# Nanobody contacts on a Bacteroides DUF2693 protein

A phenylalanine on one of the target's strands meets side chains from all three CDRs of the starting nanobody. Around it lie a second phenylalanine, a short helix and a loop carrying leucine and glutamate. The target is a DUF2693 domain-containing protein from an unclassified Bacteroides, possibly just one domain of it.

Target sequence: MKENYKHGVMMTAHEMWRSGPESWSECLMEAWRIYRLLKKLREGPVSFTYRKADGRVRRATGTLKGASEKVKGTGKKNYKTVCYFDLEAGEFRSFKAGNLITVY

Starting nanobody (VHH): QVQLQESGGGLVQPGGSLRLSCAASGSISGIFAMGWYRQAPGKQREQVATILNSGVTLYADSVKGRFTISRDNAKNTVYLQMNSLKPEDTAVYYCNAGTFRGFRLLSRSWGQGTQVTVSS

Predicted starting complex, target first:
């Protein structure tokens, strides 16, 4: 389990570093924020804000708890985006990992 | 497709209680989420309560502590127990169900709505 979270954090940081202007240390710090959010999402509802592609901010309350039970094997992990079930909208949504603003 | 049949609405005095039911039928495999939404005249439809197959729930702040959503998995029915009703709860209540394959929405179904009126 500890080895898996280190790998995921490093892959997220690498993707952000490869595709954006931030330094490696900034990307690594943000990747840890994303990891903590994903952990909370798997445990239950969590509220957070992020910047949408159109530049506007969204506040969402979402979860991933129980979602893996419905998904047939996930072959390849996507480290570019965070996916969640939006409990208010009743649908899955995603955002670019680097666009996370606040986790409540 | 999933068909939703709602029941339990009506007229009730402030402080009263109602229990809404929403039975799902048809192609019900793949239903991940069910919930209740409401729309008062002149207002946007708002989320009231959501329940997932996992048992995760979310309530709108305005109904927390007064409303309880529950699910009977054997009957594919969700219930909304509405206690301590206020005139502000007056609205048409809609049941909603979403079916998914992975994270992709396959279909979304809405009930026809049931009127809840809270007045003296």
């Amino acid at each position: 389990m500890k080895e898996n979270y280190k790998h995921g954090v490093m892959m997220t940081a690498h993707e952000m570093w490869r595709s954006g202007p931030e330094s490696w240390s900034e990307c690594l710090m943000e990747a840890w924020r994303i990891y903590r959010l994903l952990k909370k999402l798997r445990e239950g509802p969590v509220s957070f804000t992020y910047r949408k592609a159109d530049g506007r901010v969204r506040r969402a309350t979402g979860t991933l708890k129980g979602a893996s039970e419905k998904v047939k094997g996930t072959g390849k992990k996507n480290y570019k985006t965070v996916c969640y079930f939006d409990l208010e909208a009743g649908e899955f949504r995603s955002f670019k990992a680097g666009n996370l603003i606040t986790v409540y | 497709q999933v068909q939703l049949q709602e029941s339990g609405g009506g007229l009730v005095q402030p402080g009263g209680s109602l229990r809404l039911s929403c039975a799902a039928s048809g192609s019900i495999s793949g239903i991940f989420a069910m919930g209740w939404y409401r729309q008062a005249p002149g207002k946007q439809r708002e989320q009231v309560a959501t329940i997932l197959n996992s048992g995760v729930t979310l309530y709108a702040d305005s109904v927390k502590g007064r409303f309880t959503i529950s699910r009977d998995n054997a009957k594919n029915t969700v219930y909304l127990q509405m206690n301590s009703l206020k005139p502000e709860d007056t609205a048409v209540y809609y049941c909603n169900a979403g079916t998914f394959r992975g994270f992709r929405l396959l279909s979304r179904s809405w009930g026809q709505g049931t009127q809840v009126t809270v007045s003296s």

All structures and binding effects here are computed rather than measured, and may be mistaken. Numbering is sequential along each chain, not by an antibody scheme. Each mutant is made from, and compared with, the working design, the best one up to that point.

## CDR1 and CDR2 around the target's Phe85 and Leu87

A33N replaces a CDR1 alanine that rests against the target's Phe85. Predicted affinity falls, and the alanine stays. Asn33 still reaches Phe85, so the contacts do not explain the drop, though a polar amide may be costly to bury beside a ring.

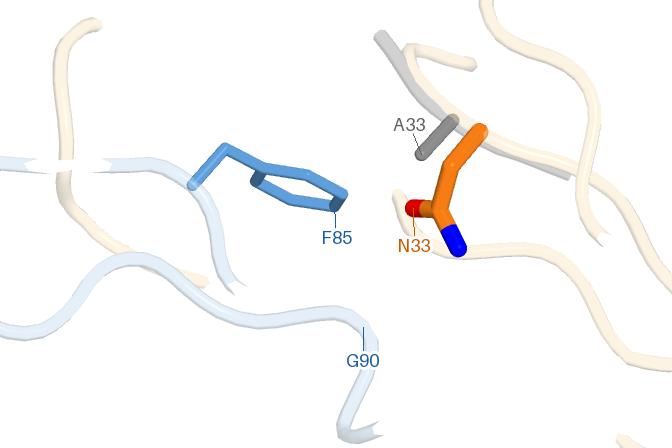
A33N near the target's Phe85 and Gly90, with the old side chain gray, the new one orange and target residues blue. Dashes in these pictures mark polar contacts in a single prediction; the text goes by what most predictions agree on, which may be fewer bonds.

F32Y adds a hydroxyl to the CDR1 ring that lies against the target's Lys70, Phe85 and Phe92. This mutant is predicted to bind far worse. No reliable bound structure emerges, which suggests that the aromatic pocket has neither room nor a partner for the hydroxyl.

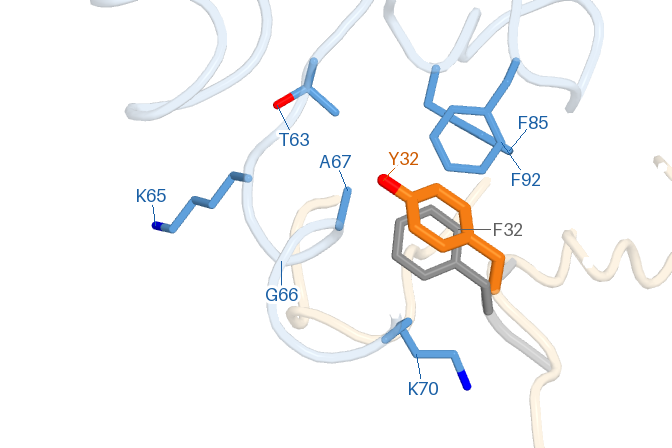
F32Y laid onto the working design's pose, near the target's Lys70, Phe85 and Phe92.

In CDR2, Val56 sits against the target's Pro45, Lys65 and Leu87, and V56Y swaps it for a large aromatic. The predicted effect is strongly negative. The model cannot place the nanobody with confidence, perhaps because tyrosine is too bulky or too polar for this patch.

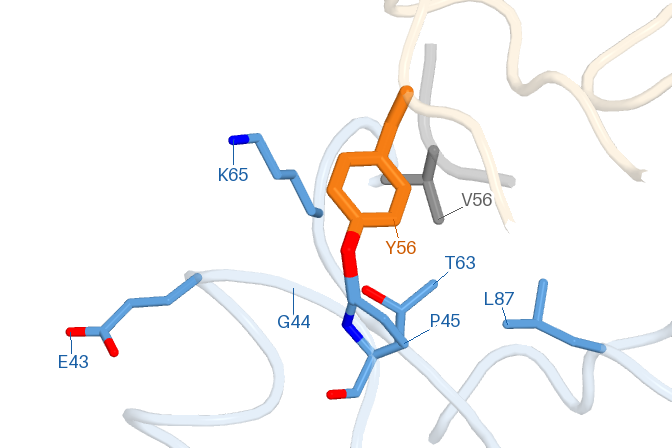
V56Y beside the target's Pro45, Lys65 and Leu87.

## CDR3 and CDR1 beside the target's Phe92 and Lys70

F100Y alters the CDR3 ring that touches the target's Phe85, Glu91 and Phe92. The mutant is expected to be a weaker binder. Tyr100 keeps both aromatic neighbors and hydrogen-bonds to the backbone of the target's Gly90, but it leaves Glu91, and the nanobody's Arg108 loses its salt bridge to that glutamate. The new bond apparently does not repay what it disturbs.

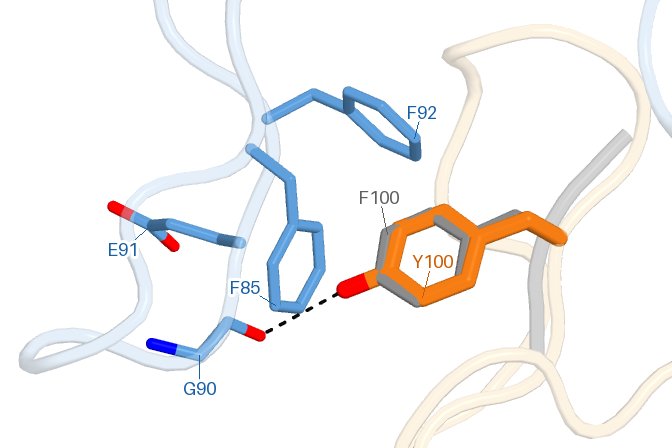
F100Y with the target's Phe85, Gly90, Glu91 and Phe92.

G30L puts a side chain on a CDR1 glycine that only grazes the target's Lys70. It is predicted to be tolerated, with no clear gain, and is not kept. Leu30 makes no lasting contact with the target, so its added hydrophobic surface probably goes unused.

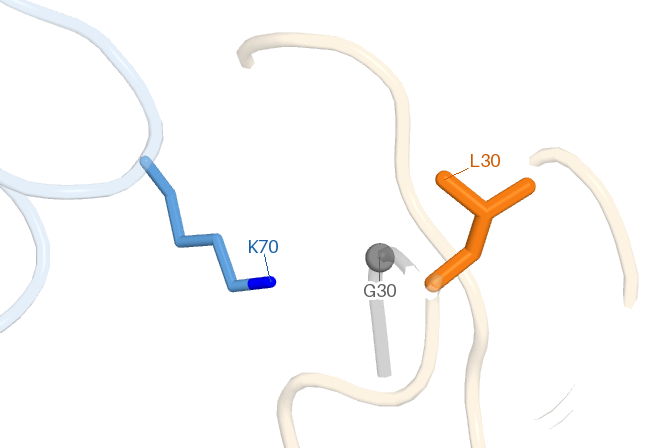
G30L near the target's Lys70.

Phe103 in CDR3 covers the target's Val71, Cys83 and Phe92, and F103R makes it flexible and charged. Predicted affinity is about unchanged, so the working design keeps its phenylalanine. Arg103 lets go of Val71 but still lies against Cys83 and Phe92. Its long aliphatic stem may stand in for the ring.

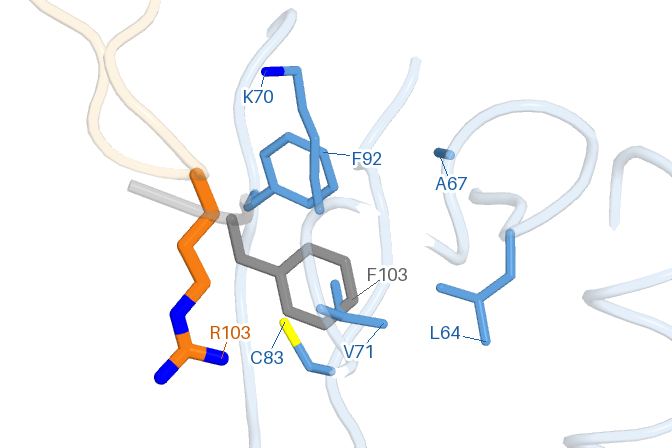
F103R among the target's Val71, Cys83 and Phe92.

F103P replaces that same ring, which spans Val71, Cys83 and Phe92, with proline. This is predicted to be severely damaging, and the binding mode becomes uncertain. Proline has a short reach, lacks a backbone NH and restricts the chain, so it may distort CDR3 as well as uncover the patch.

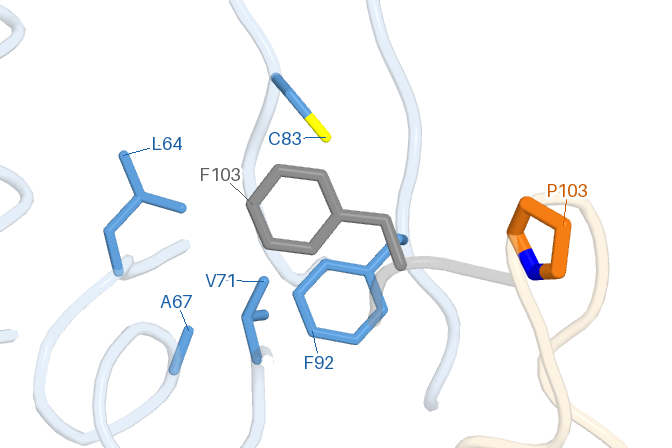
F103P overlaid on the working design's pose, beside the target's Val71, Cys83 and Phe92.

F32D and F103W together change two nanobody rings that share the target's Phe92, the first also touching Lys70 and Phe85, the second Val71 and Cys83. Predicted affinity falls sharply. No dependable complex is found. A buried charge or an oversized indole could be responsible, and this mutant cannot separate them.

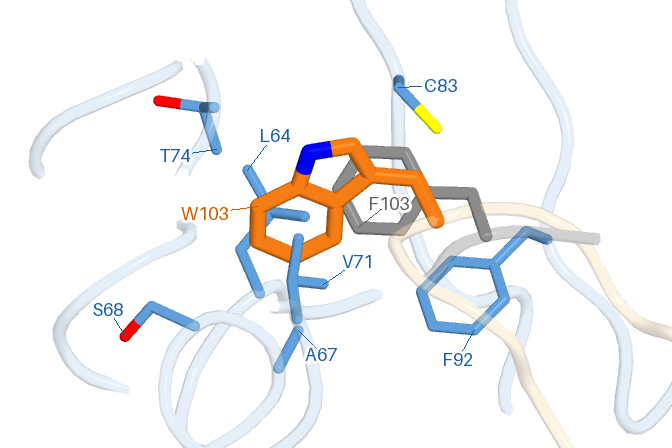
F103W from the double mutant, laid onto the working design's pose near the target's Val71, Cys83 and Phe92.

F32R brings a positive charge to the place where the nanobody's phenylalanine meets the target's Lys70, Phe85 and Phe92. The mutant is expected to be a much weaker binder, and its placement is unresolved. Arginine probably fills the aromatic pocket poorly, and Lys70 may repel it.

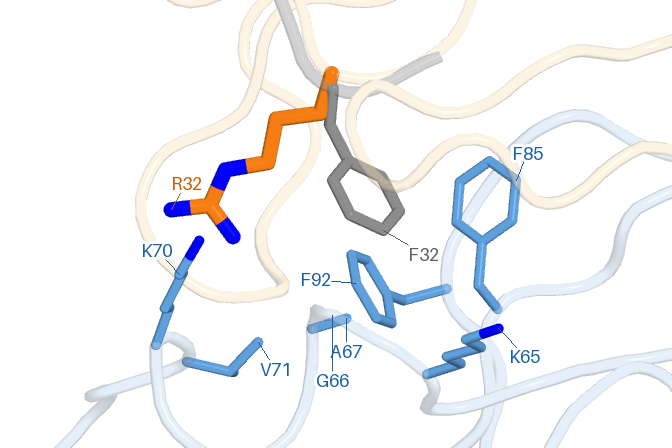
F32R near the target's Lys70, Phe85 and Phe92.

## The target's Pro45 patch and short helix

V56T keeps the branched shape of the nanobody valine lying against the target's Pro45, Lys65 and Leu87, but trades a methyl for a hydroxyl. It is predicted to bind far worse, with no trustworthy bound structure. Since threonine is close to valine in size, polarity is the likelier cause, and may have counted against tyrosine too.

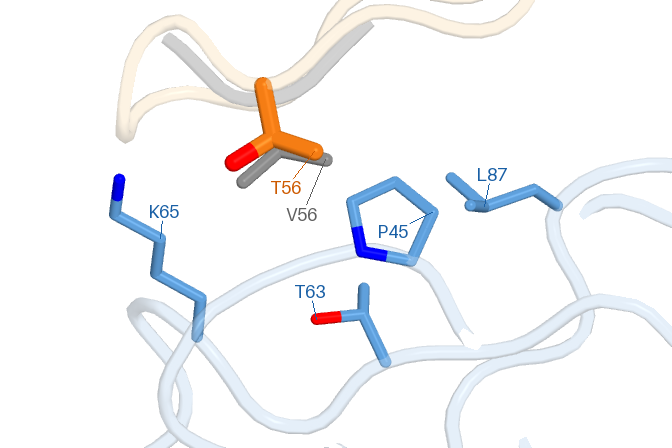
V56T beside the target's Pro45, Thr63, Lys65 and Leu87.

G102T adds a small branched side chain to a CDR3 glycine that lightly brushes the target's Lys70 and Phe92. The predicted effect is large and negative. The model settles on no convincing complex. Despite its scant contacts, glycine may permit a backbone turn or close approach that threonine cannot.

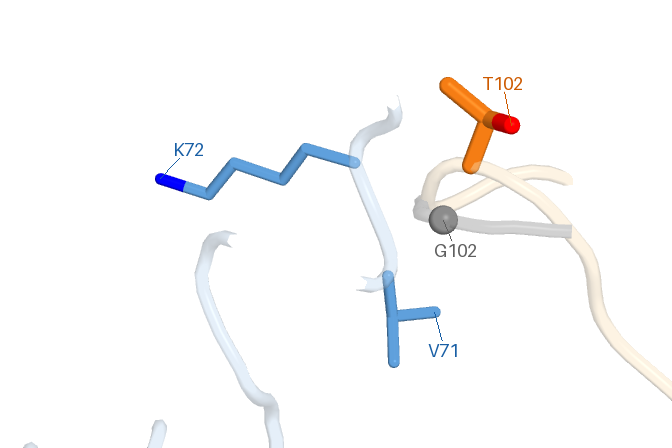
G102T near the target's Val71 and Lys72.

G102W gives this glycine, at the fringe of Lys70 and Phe92, the largest side chain of all. Predicted affinity falls steeply, again without a reliable docking arrangement. That such different replacements fare alike suggests the loop needs glycine's flexibility or its lack of bulk.

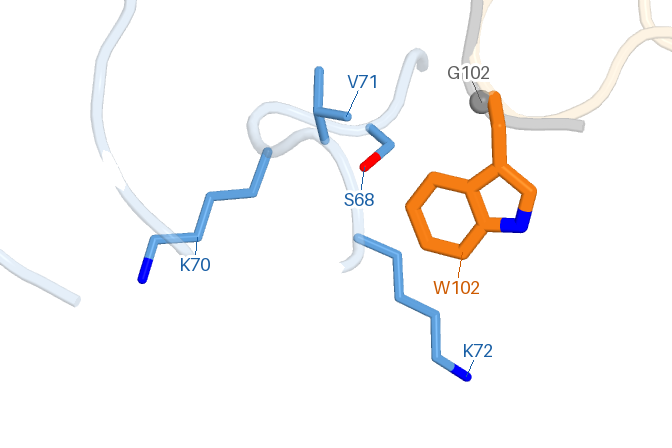
G102W near the target's Ser68, Lys70, Val71 and Lys72.

F32D alone exchanges the nanobody ring between the target's Lys70, Phe85 and Phe92 for a short carboxylate. It is predicted to be highly damaging, leaving the complex ill defined. Any attraction to Lys70 apparently cannot replace the nonpolar packing. This mutation could account for the double mutant's result by itself, so the effect of F103W remains unknown.

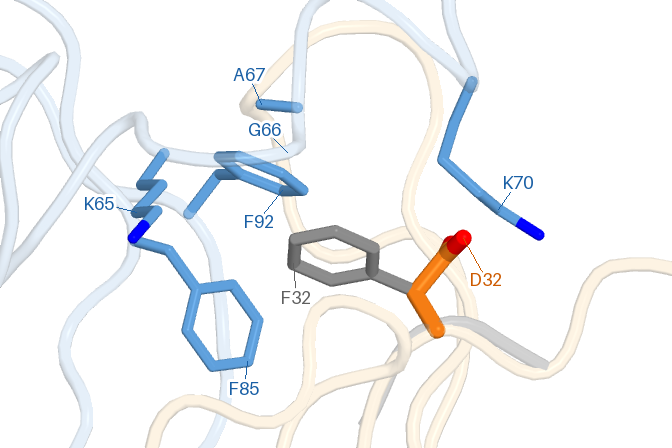
F32D overlaid on the working design's pose, near the target's Lys70, Phe85 and Phe92.

## The target's Phe85 and Phe92 and their flanks

L52I moves the branch point of a CDR2 side chain that touches the target's Phe85 and Leu87. Predicted affinity rises, and this becomes the working design. Ile52 keeps Phe85 and gives up Leu87, while its neighbors gain packing: Ser54 with the target's Lys65, Val56 with Thr63, and Leu58 with Glu88. The benefit seems to come from CDR2 settling more closely as a whole.

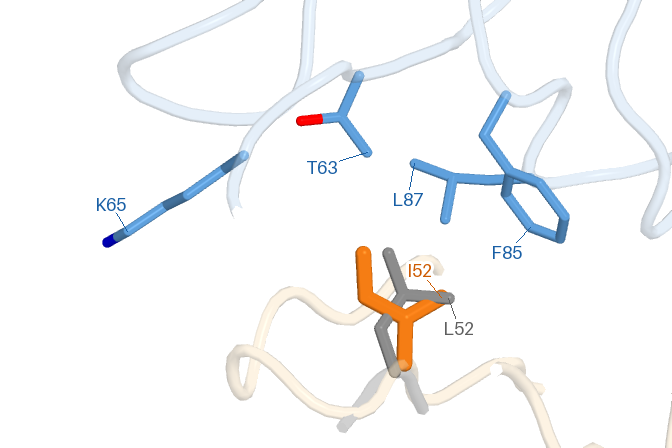
L52I with the target's Thr63, Lys65, Phe85 and Leu87.

F103I puts a branched aliphatic in place of the CDR3 ring over the target's Val71, Cys83 and Phe92. The mutant is predicted to bind better, and the mutation joins L52I in the working design. Ile103 retains those partners and adds the target's Lys70. A compact hydrophobic group may fit against the helix more snugly than a flat ring.

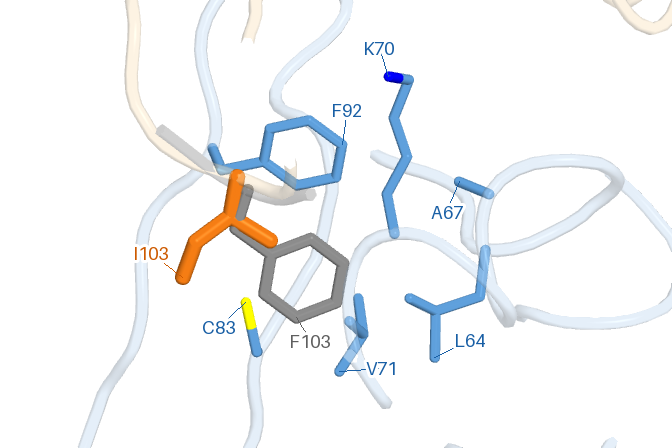
F103I among the target's Lys70, Val71, Cys83 and Phe92.

I28T and A33N are made together in CDR1, where Ile28 has no persistent target contact and Ala33 rests on the target's Phe85. The pair is predicted to be advantageous, and both are kept. Thr28 remains off the interface and Asn33 stays against Phe85. The nanobody's Gln47 gains a hydrogen bond to the backbone of the target's Leu87, while Thr50 and Tyr37 lose theirs to the backbones of Leu87 and Glu88, respectively. Phe32 also loses a contact it had by now formed with the target's Ala67.

These shifts do not readily explain the gain. A33N alone lowered predicted affinity in the starting design, but the background has since changed and I28T is never tested alone, so neither mutation can take the credit.

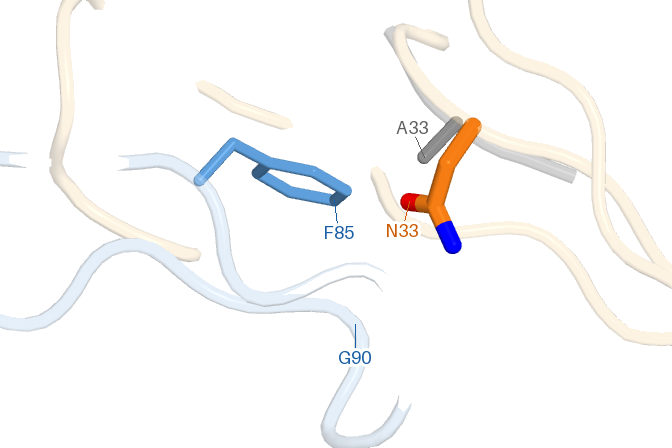
A33N from the I28T/A33N mutant, near the target's Phe85 and Gly90.

## What the target wants

The best design overall carries I28T, A33N, L52I and F103I. It is predicted to bind far better than the starting nanobody, with a confidently modelled interface.

Final sequence: QVQLQESGGGLVQPGGSLRLSCAASGSTSGIFNMGWYRQAPGKQREQVATIINSGVTLYADSVKGRFTISRDNAKNTVYLQMNSLKPEDTAVYYCNAGTFRGIRLLSRSWGQGTQVTVSS

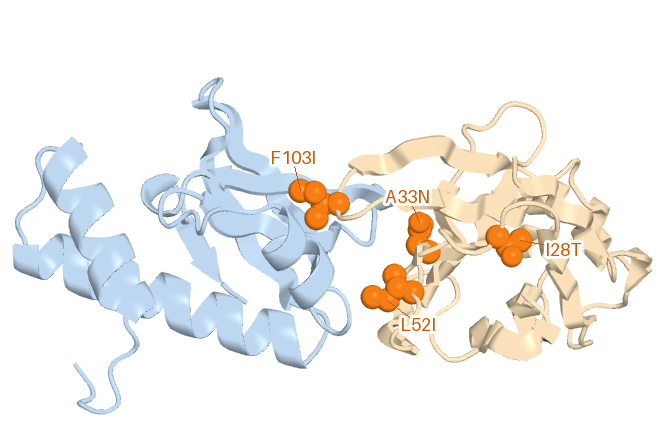
The final complex, with the target pale blue, the nanobody pale orange and side chains that differ from the start as orange spheres.

The predictions favor nonpolar cover for the target's Phe85 and Phe92, supplied by unmodified phenylalanines at nanobody positions 32 and 100. They favor isoleucine at 52, beside Phe85, and valine at 56, against the target's Pro45, Thr63, Lys65 and Leu87. Position 103 accepts more variety but does best with isoleucine, which in the final model meets Lys70, Val71, Thr74 and Phe92.

Polar side chains reach the target's backbone around this core: Gln47 bonds to Leu87, Ser54 to Lys65, and Arg108 to Ala89 and Gly90. The nanobody's Thr50 and Leu58 add packing on Leu87. None of these positions is mutated, so their preferences are untested, and Asn33 is supported only in the final combination.

The predictions argue against hydroxyls at nanobody positions 32, 56 and 100, either charge at 32, and proline at 103. They also favor keeping glycine at 102, however little of the target it touches.